# Mutating a nanobody against Klebsiella gamma-glutamyl-putrescine synthetase

The target was gamma-glutamyl-putrescine synthetase from Klebsiella.

Target sequence: MKSMRAGGMHIHISMLNNKGENVLVDGDGEDSVLLKRALAGMIDLMPASMALLAPNVNSYRRFQPGMYVPTQASWGHNNRTVALRIPCGERQNHRVEYRVAGADANPYLVMAAIFAGILHGLDNPQLPLQEEVEGNGLEQEGLPFPIRQSDALWEFMQNDHLRERLGERFCHVFHACKHDELLQFERLITETEIEWMLKNA

Starting nanobody, numbered sequentially: EVQLVESGGGLVQAGGSLRLSCAASGSISSVRVVGWYRQAPGKQRVVVASINSSGSPSYSNSVKGRFTISRDNAKNTVYLQMNSLKPEDTAVYYCWLLDYDLDEYWGQGTQVTVSS

Co-folded model of the target and the binder:
């Protein structure tokens, strides 16, 4: 069996108003209320979005112990151990780096998931935002997202907010296709399985 | 530019009721979100209730079941009916609006004081 590596896709998002002003930073150069709302929405929808962000069985190898990637929907400034990073920079470049998507994901579906999260937050200012992570986010507890494809597909279909924004028919078709692919993958007999069966039979 | 003017604040005894009004100088029927924030002394301004463009209201957990947000699009007015008031509800209440251009508009604030 050939070794397979899963790469990441990091997406940077800024938001401008019609005057071209960055709305993620306030007049004092700090995180704006709108940034906090966008973060809350993206975090809230991230567990349900994992099926889009990590679309294949092997996508989830990135989240195994020792892989040094976030496994929780977390945020922080200049912190590469969180799912949503706010890089240091000039006012006009104030942004969020969405770090959970895999390089094997469809970038249009990744963007759709990110925008669904942002709009969810903007439309629902009551959504809570957890405290930012100021240390090693890999060692801290937070809001977990699924790290196995079967769990991700379950979460994907349970979230009414995500489905409303992406469309019921699309979500149903996507889930059916990915569920079938997972079942076909699970039916494969590997050399390891044969070895274990012979060893203990 | 949209101007927001609040009214209806005041002093009320615990268990009492107040109705806040927010008159907008422009249409509120086509905005992304409109609602109410409050700021207690020494605390950050936090959301209390909001209505999105579909007309769906949302409330913070601390006020669910006690407060009701509504709007009258013909009058460009947003209301906050506050019942069963507690001393913890003492704050300056701000009307707030987010349009689809991502511009925010705030009222001047109205004081609500709930005596124990």
């Amino acid at each position: 069996m050939k070794s397979m590596r899963a790469g990441g896709m990091h997406i940077h998002i800024s938001m401008l108003n019609n005057k071209g002003e960055n709305v993620l930073v306030d007049g004092d150069g700090e995180d704006s209320v709108l940034l906090k709302r966008a973060l809350a929405g993206m975090i809230d929808l991230m567990p349900a979005s994992m099926a889009l962000l990590a679309p294949n069985v092997n996508s989830y190898r990135r989240f195994q112990p020792g892989m040094y990637v976030p496994t929780q929907a977390s945020w922080g400034h200049n912190n590469r151990t969180v799912a949503l990073r706010i890089p240091c920079g000039e006012r006009q470049n104030h942004r969020v780096e969405y770090r959970v998507a895999g390089a094997d994901a469809n970038p249009y579906l990744v963007m759709a998931a990110i925008f669904a999260g942002i709009l969810h937050g903007l439309d629902n200012p009551q959504l809570p935002l957890q405290e930012e992570v100021e240390g090693n986010g890999l060692e801290q507890e937070g809001l977990p997202f699924p790290i196995r494809q079967s769990d991700a597909l379950w979460e994907f279909m349970q979230n009414d907010h995500l489905r409303e924004r992406l469309g019921e028919r699309f979500c149903h078709v996507f889930h059916a296709c990915k569920h079938d692919e997972l079942l076909q993958f699970e039916r494969l007999i590997t050399e390891t399985e044969i070895e274990w069966m012979l060893k203990n039979a | 530019e949209v101007q927001l003017v609040e009214s209806g604040g005041g002093l009320v005894q615990a268990g009492g009721s107040l109705r806040l009004s927010c008159a907008a100088s422009g249409s509120i029927s086509s905005v992304r979100v409109v609602g109410w924030y409050r700021q207690a002394p020494g605390k950050q301004r936090v959301v209390v209730a909001s209505i999105n463009s579909s007309g769906s209201p949302s409330y913070s957990n601390s006020v669910k079941g006690r407060f009701t947000i509504s709007r009258d699009n013909a009058k460009n007015t947003v209301y906050l009916q506050m019942n069963s008031l507690k001393p913890e509800d003492t704050a300056v209440y701000y009307c707030w609006l987010l349009d689809y251009d991502l511009d925010e508009y705030w009222g001047q604030g109205t004081q609500v004081t709930v005596s124990s």

All structures and binding changes described here were predicted by computation, not observed experimentally.

## Design 1: Ser50Leu

Ser50, in the binder's CDR2, lay against target Pro125 and hydrogen-bonded to Gln126. Relative to the starting nanobody, the initial reference, Ser50Leu made the predicted interaction much weaker. No reliable binding geometry emerged. Leucine lacks serine's hydroxyl and probably crowded the target loop.

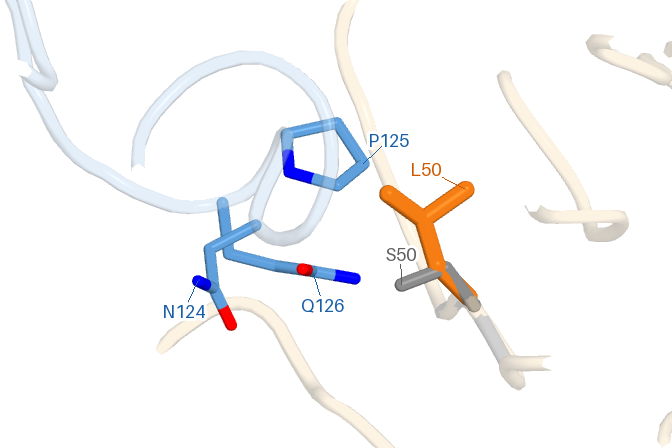
Ser50Leu overlaid on the reference pose, with the old side chain gray, the new one orange, and target Asn124, Pro125 and Gln126 blue. Here and below, any dashes link polar atoms that lie close in one sampled model; some don't hold up in repeat predictions, and the text doesn't count them.

## Design 2: Asp101Gly

In CDR3, Asp101 touched and hydrogen-bonded to target Asn18. The binder with Asp101Gly was predicted to outbind the reference, and replaced it. Gly101 formed a backbone-to-backbone hydrogen bond with Asn18, while binder Asp103 settled against target Asn17. Glycine's flexibility, or the removal of a charge near Asp103, may have eased this fit.

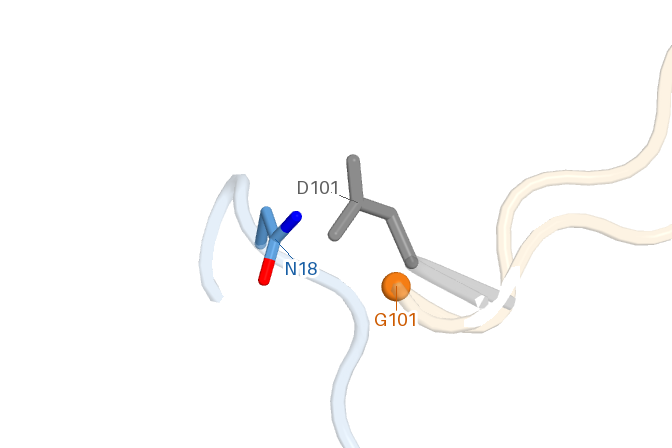
Asp101Gly beside target Asn18.

## Design 3: Arg32Lys, Tyr59Phe and Leu102Tyr

Arg32 of CDR1 touched target Leu122 and formed a salt bridge with Asp123. Tyr59 of CDR2 grazed target Gln126, and Leu102 of CDR3 nestled against target Met15, Asn17 and Val23. Predicted binding was greatly diminished by the three mutations, and the complex could not be modelled with confidence. Tyrosine may have been too bulky at 102, though its effect was not isolated.

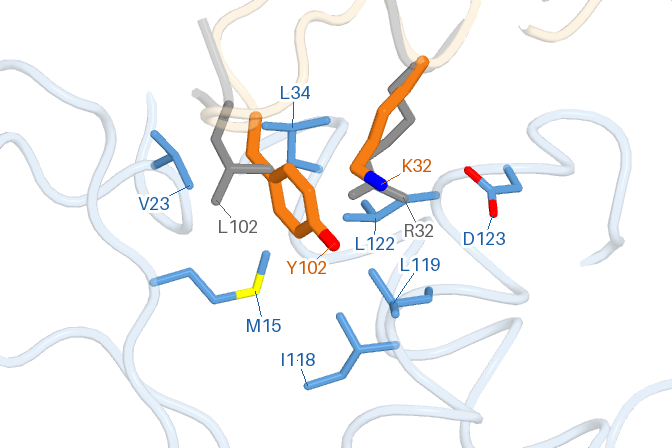
Leu102Tyr and Arg32Lys overlaid on the reference pose, near target Met15, Val23, Leu122 and Asp123.

## Design 4: Asp103Gly

Asp103, in CDR3, leaned on target Asn17 and hydrogen-bonded to it. Relative to the reference, Asp103Gly made the computed interaction neither appreciably stronger nor weaker, and it was not kept. Glycine made no lasting contact, and binder Glu104 left target Leu34. Aspartate's hydrogen bond perhaps only just repaid the cost of stripping water from its charge.

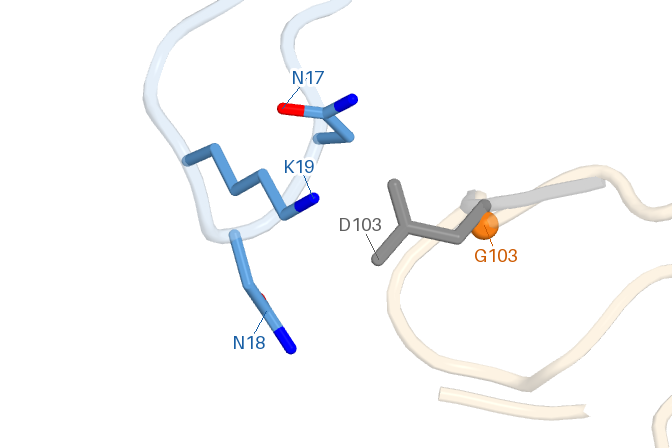
Asp103Gly with target Asn17, Asn18 and Lys19.

## Design 5: Gly101Glu

Gly101 paired its backbone with that of target Asn18. The binder with Gly101Glu underperformed the reference in the prediction. Glutamate touched and hydrogen-bonded to Asn18, as the original aspartate had, but the backbone pairing disappeared. That pairing seemed worth more than the contacts replacing it.

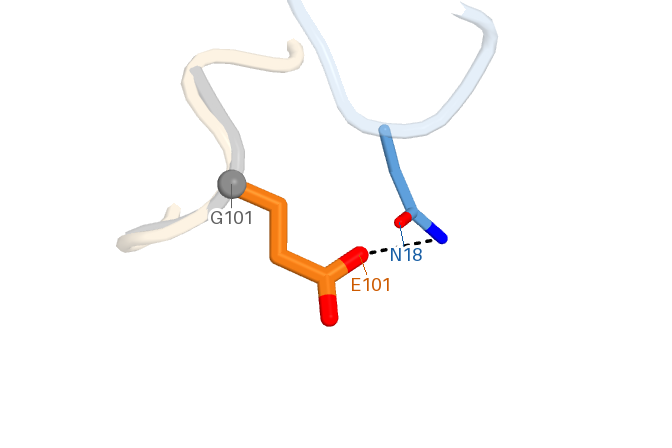
Gly101Glu next to target Asn18.

## Design 6: Ser58Leu, Tyr59Phe and Gly101Lys

In CDR2, Ser58 met target Gln126 through packing and a backbone hydrogen bond, while Tyr59 only brushed it. Binder Gly101 held the backbone of target Asn18. Modelled binding was sharply reduced by these mutations, leaving no dependable pose. Larger side chains at 58 or 101 could have disturbed the backbone bonds, but their effects could not be separated.

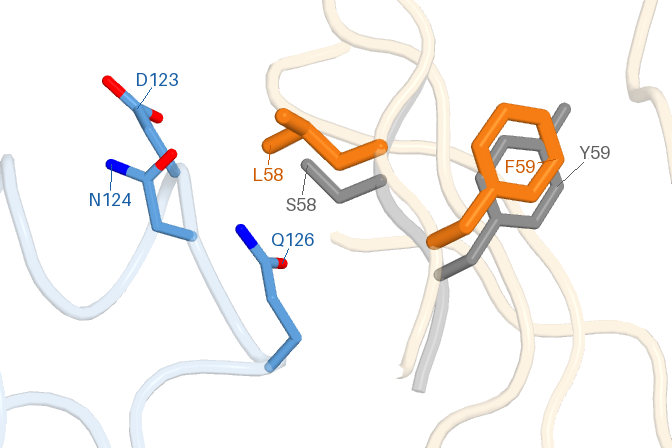
Ser58Leu and Tyr59Phe near target Asp123, Asn124 and Gln126.

## Design 7: Leu102Asp

Binder Leu102 rested on target Met15, Asn17 and Val23. Relative to the reference, Leu102Asp made the predicted interaction far weaker. The binder's placement became uncertain. The likely cause was a carboxylate facing methionine and valine, which offer nothing to replace the water around a charge.

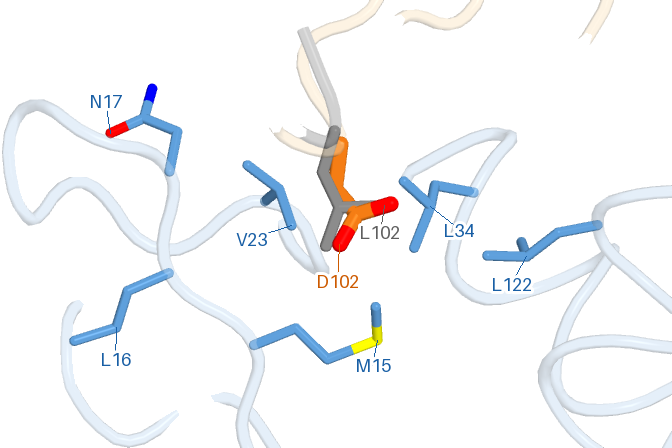
Leu102Asp among target Met15, Asn17, Val23, Leu34 and Leu122.

## Design 8: Tyr59Val, Leu102Tyr and Asp103Glu

Binder Tyr59 skimmed target Gln126, Leu102 covered the target patch around Met15 and Val23, and Asp103 bonded to target Asn17. The binder with all three mutations was predicted to fall far short of the reference.

Val59 remained peripheral, Tyr102 reached target Leu122 as well as Met15 and Val23, and framework Tyr37 met target Val33. Glu103 kept the Asn17 bond but approached the like-charged target Glu21, and Gly101 lost its backbone pairing. Repulsion and a displaced CDR3 plausibly outweighed the added packing.

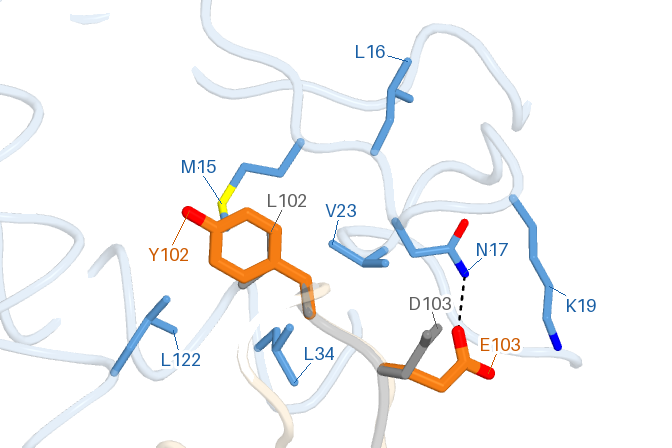
Leu102Tyr and Asp103Glu with target Met15, Asn17, Val23 and Leu122.

## Design 9: Ser54Asp, Gly101Asp and Asp103Asn

Ser54 of CDR2 had no stable partner, whereas Gly101 and Asp103 bonded to target Asn18 and Asn17, respectively. Predicted binding was enhanced by the combination, which became the reference.

Asp54 also lacked a steady contact. The restored Asp101 now combined backbone pairing with packing and further hydrogen bonding to Asn18, and Asn103 bonded to both target asparagines. A neutral amide at 103, able to donate as well as accept hydrogen bonds, may have let Asp101 fit better than it originally did, although no mutation here was tested alone.

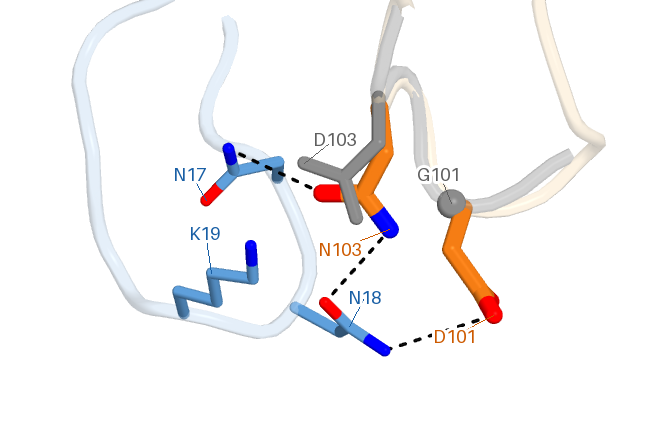
Gly101Asp and Asp103Asn facing target Asn17, Asn18 and Lys19.

## Design 10: Arg32Tyr, Val33Lys and Ser58Tyr

In CDR1, Arg32 formed the salt bridge to target Asp123, and Val33 lay against target Asp123 and Pro125. Binder Ser58 held target Gln126. Relative to the reference, these mutations made the computed interaction much weaker. No trustworthy pose resulted. Tyrosine cannot form a salt bridge, and the extra bulk at 33 and 58 may also have obstructed the approach.

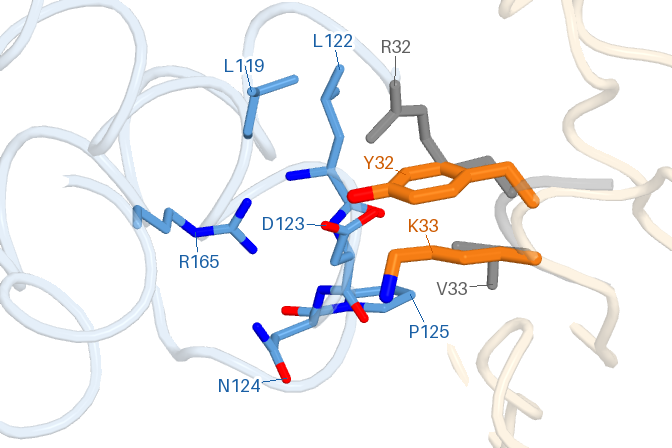
Val33Lys and Arg32Tyr overlaid on the reference pose, near target Leu122, Asp123 and Pro125.

## Design 11: Asn52Tyr, Leu98Glu and Leu102Val

Asn52 of CDR2 scarcely reached target Asp123. In CDR3, Leu98 touched target Leu34 and Leu122, and Leu102 touched target Met15, Asn17 and Val23. The binder with these mutations was predicted to underperform the reference severely, and could not be placed reliably. A charge between leucines and a shorter side chain at 102 probably undermined hydrophobic packing, though Tyr52 may have contributed.

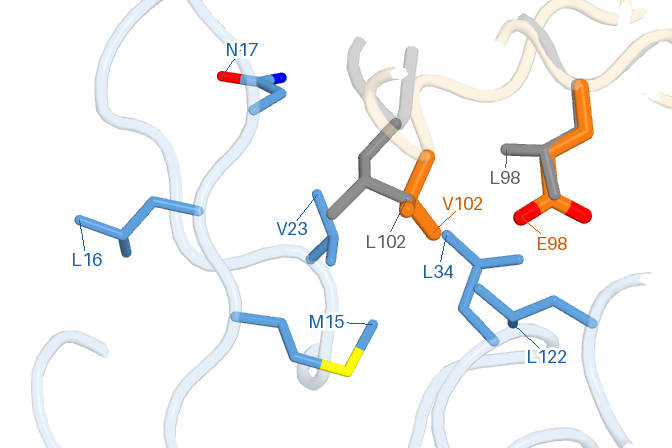
Leu102Val and Leu98Glu overlaid on the reference pose, with target Met15, Val23, Leu34 and Leu122.

## Design 12: Ser50Gly, Ser58Asn and Asn103Asp

Both CDR2 serines hydrogen-bonded to target Gln126, and binder Asn103 bridged target Asn17 and Asn18. Modelled binding was diminished by the three mutations.

Gly50 had no steady contact, Asn58 still engaged Gln126, and Asp103 bonded only to Asn17. Binder Asn52 gained a bond to the backbone of target Asp123, but framework Val47 left Gln126 and Asp101 lost its backbone pairing. That loss fitted the idea that Asn103 supported the pairing, without proving it.

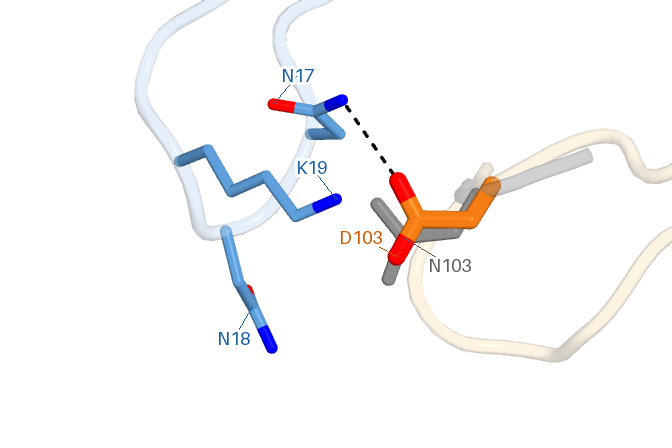
Asn103Asp beside target Asn17, Asn18 and Lys19.

## Design 13: Glu104Asp

Glu104, in CDR3, lay against target Leu34. Relative to the reference, Glu104Asp made the predicted interaction stronger, and it was carried forward. The shorter side chain hardly reached Leu34, while binder Asn103 gained packing against target Asn17. Drawing a carboxylate back from a nonpolar surface may have helped the loop settle.

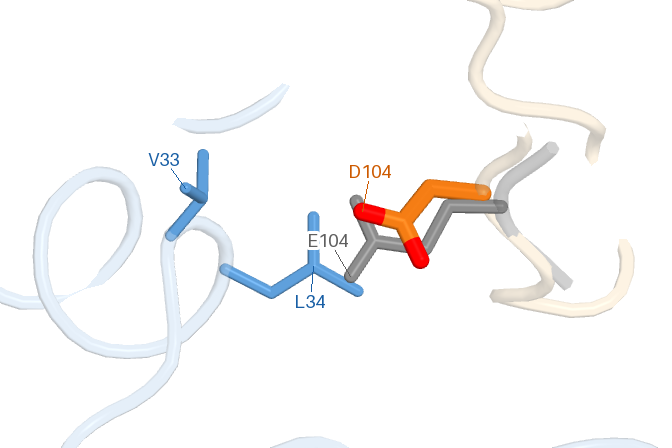
Glu104Asp near target Val33 and Leu34.

## Design 14: Tyr59Asp

Binder Tyr59 made only glancing contact with target Gln126. The binder with Tyr59Asp roughly matched the reference in predicted binding and was not adopted. Aspartate was equally marginal, and packing lapsed between binder Arg32 and target Leu122 and between binder Asn103 and target Asn17. Position 59 was apparently peripheral enough to tolerate very different chemistry.

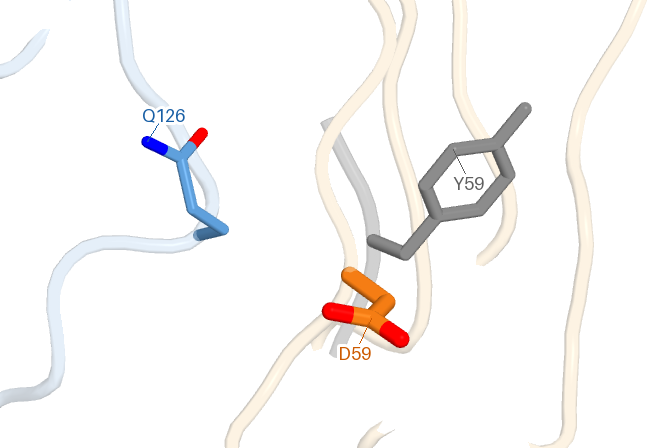
Tyr59Asp next to target Gln126.

## Design 15: Asn103Tyr

Binder Asn103 hydrogen-bonded to target Asn17 and Asn18. Computed binding was reduced by Asn103Tyr. Tyrosine lay against target Asn17 and Lys19 and bonded to the Lys19 backbone, but the amide's bonds vanished, as did the backbone pairing of binder Asp101. The ring seemingly reached past the partners that a compact amide could satisfy.

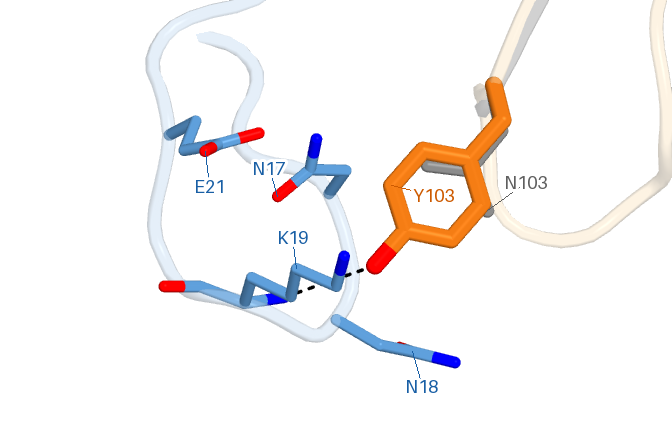
Asn103Tyr with target Asn17, Asn18, Lys19 and Glu21.

## Design 16: Val33Arg

The binder's Val33 sat against target Asp123 and Pro125. Relative to the reference, Val33Arg made the predicted interaction far weaker. Arginine still touched Pro125 and bonded to the Asp123 backbone, but formed no salt bridge. Binder Arg32 lost target Leu122, and Ser50 lost target Pro125 and Gln126, suggesting that the long side chain pried its neighbours away.

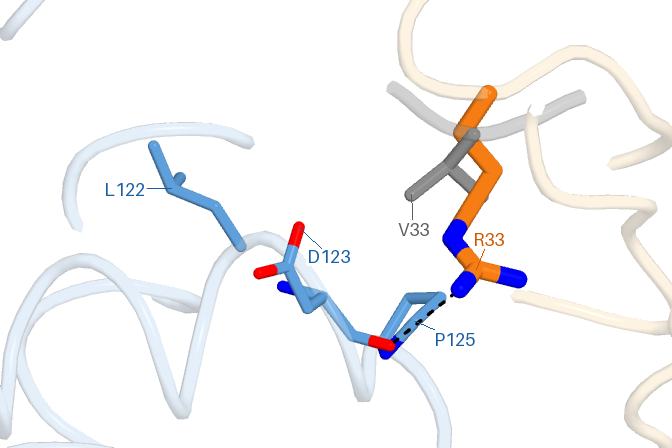
Binder Val33Arg near target Leu122, Asp123 and Pro125.

## The final design and what the target wants

Design 13 was the best overall, with a confidently modelled interface and much stronger predicted binding than the start. It carried Ser54Asp, Asp103Asn and Glu104Asp, position 101 having returned to aspartate.

Final nanobody: EVQLVESGGGLVQAGGSLRLSCAASGSISSVRVVGWYRQAPGKQRVVVASINSDGSPSYSNSVKGRFTISRDNAKNTVYLQMNSLKPEDTAVYYCWLLDYDLNDYWGQGTQVTVSS

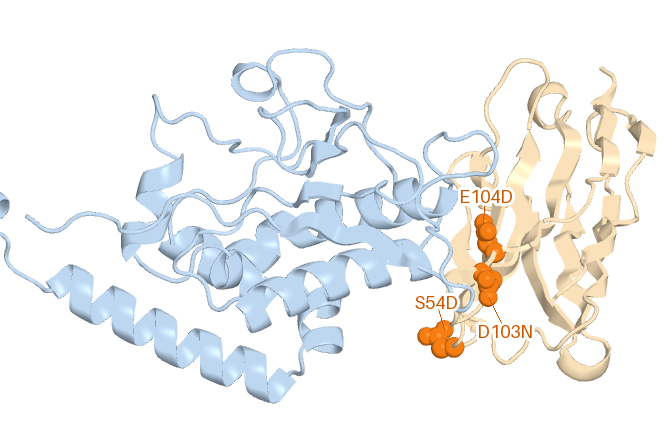
The final complex, with the target pale blue, the binder pale orange and side chains differing from the start as orange spheres.

At the target's Asn17–Asn18 loop, the predictions favored backbone pairing from binder position 101, best realized with Asp101 alongside the compact, neutral Asn103. Next to it, they favored leucine at 102 against target Met15 and Val23, and a short aspartate at 104. The best design also kept Leu98 against target Leu34 and Leu122, and the aromatic Tyr37, Trp96 and Trp106 against target Val33, although none of these was tested singly.

Along target Asp123 to Gln126, the predictions favored small binder side chains: valine at 33, serine at 50 and, less certainly, serine at 58. Framework Val47 added packing, and Arg32, mutated only in combinations, supplied the salt bridge. The changes to avoid were bulk at 33 or 50, a negative charge at 102 and probably 98, and a large ring at 103. New contacts generally did not make up for disrupting the backbone pairing with target Asn18.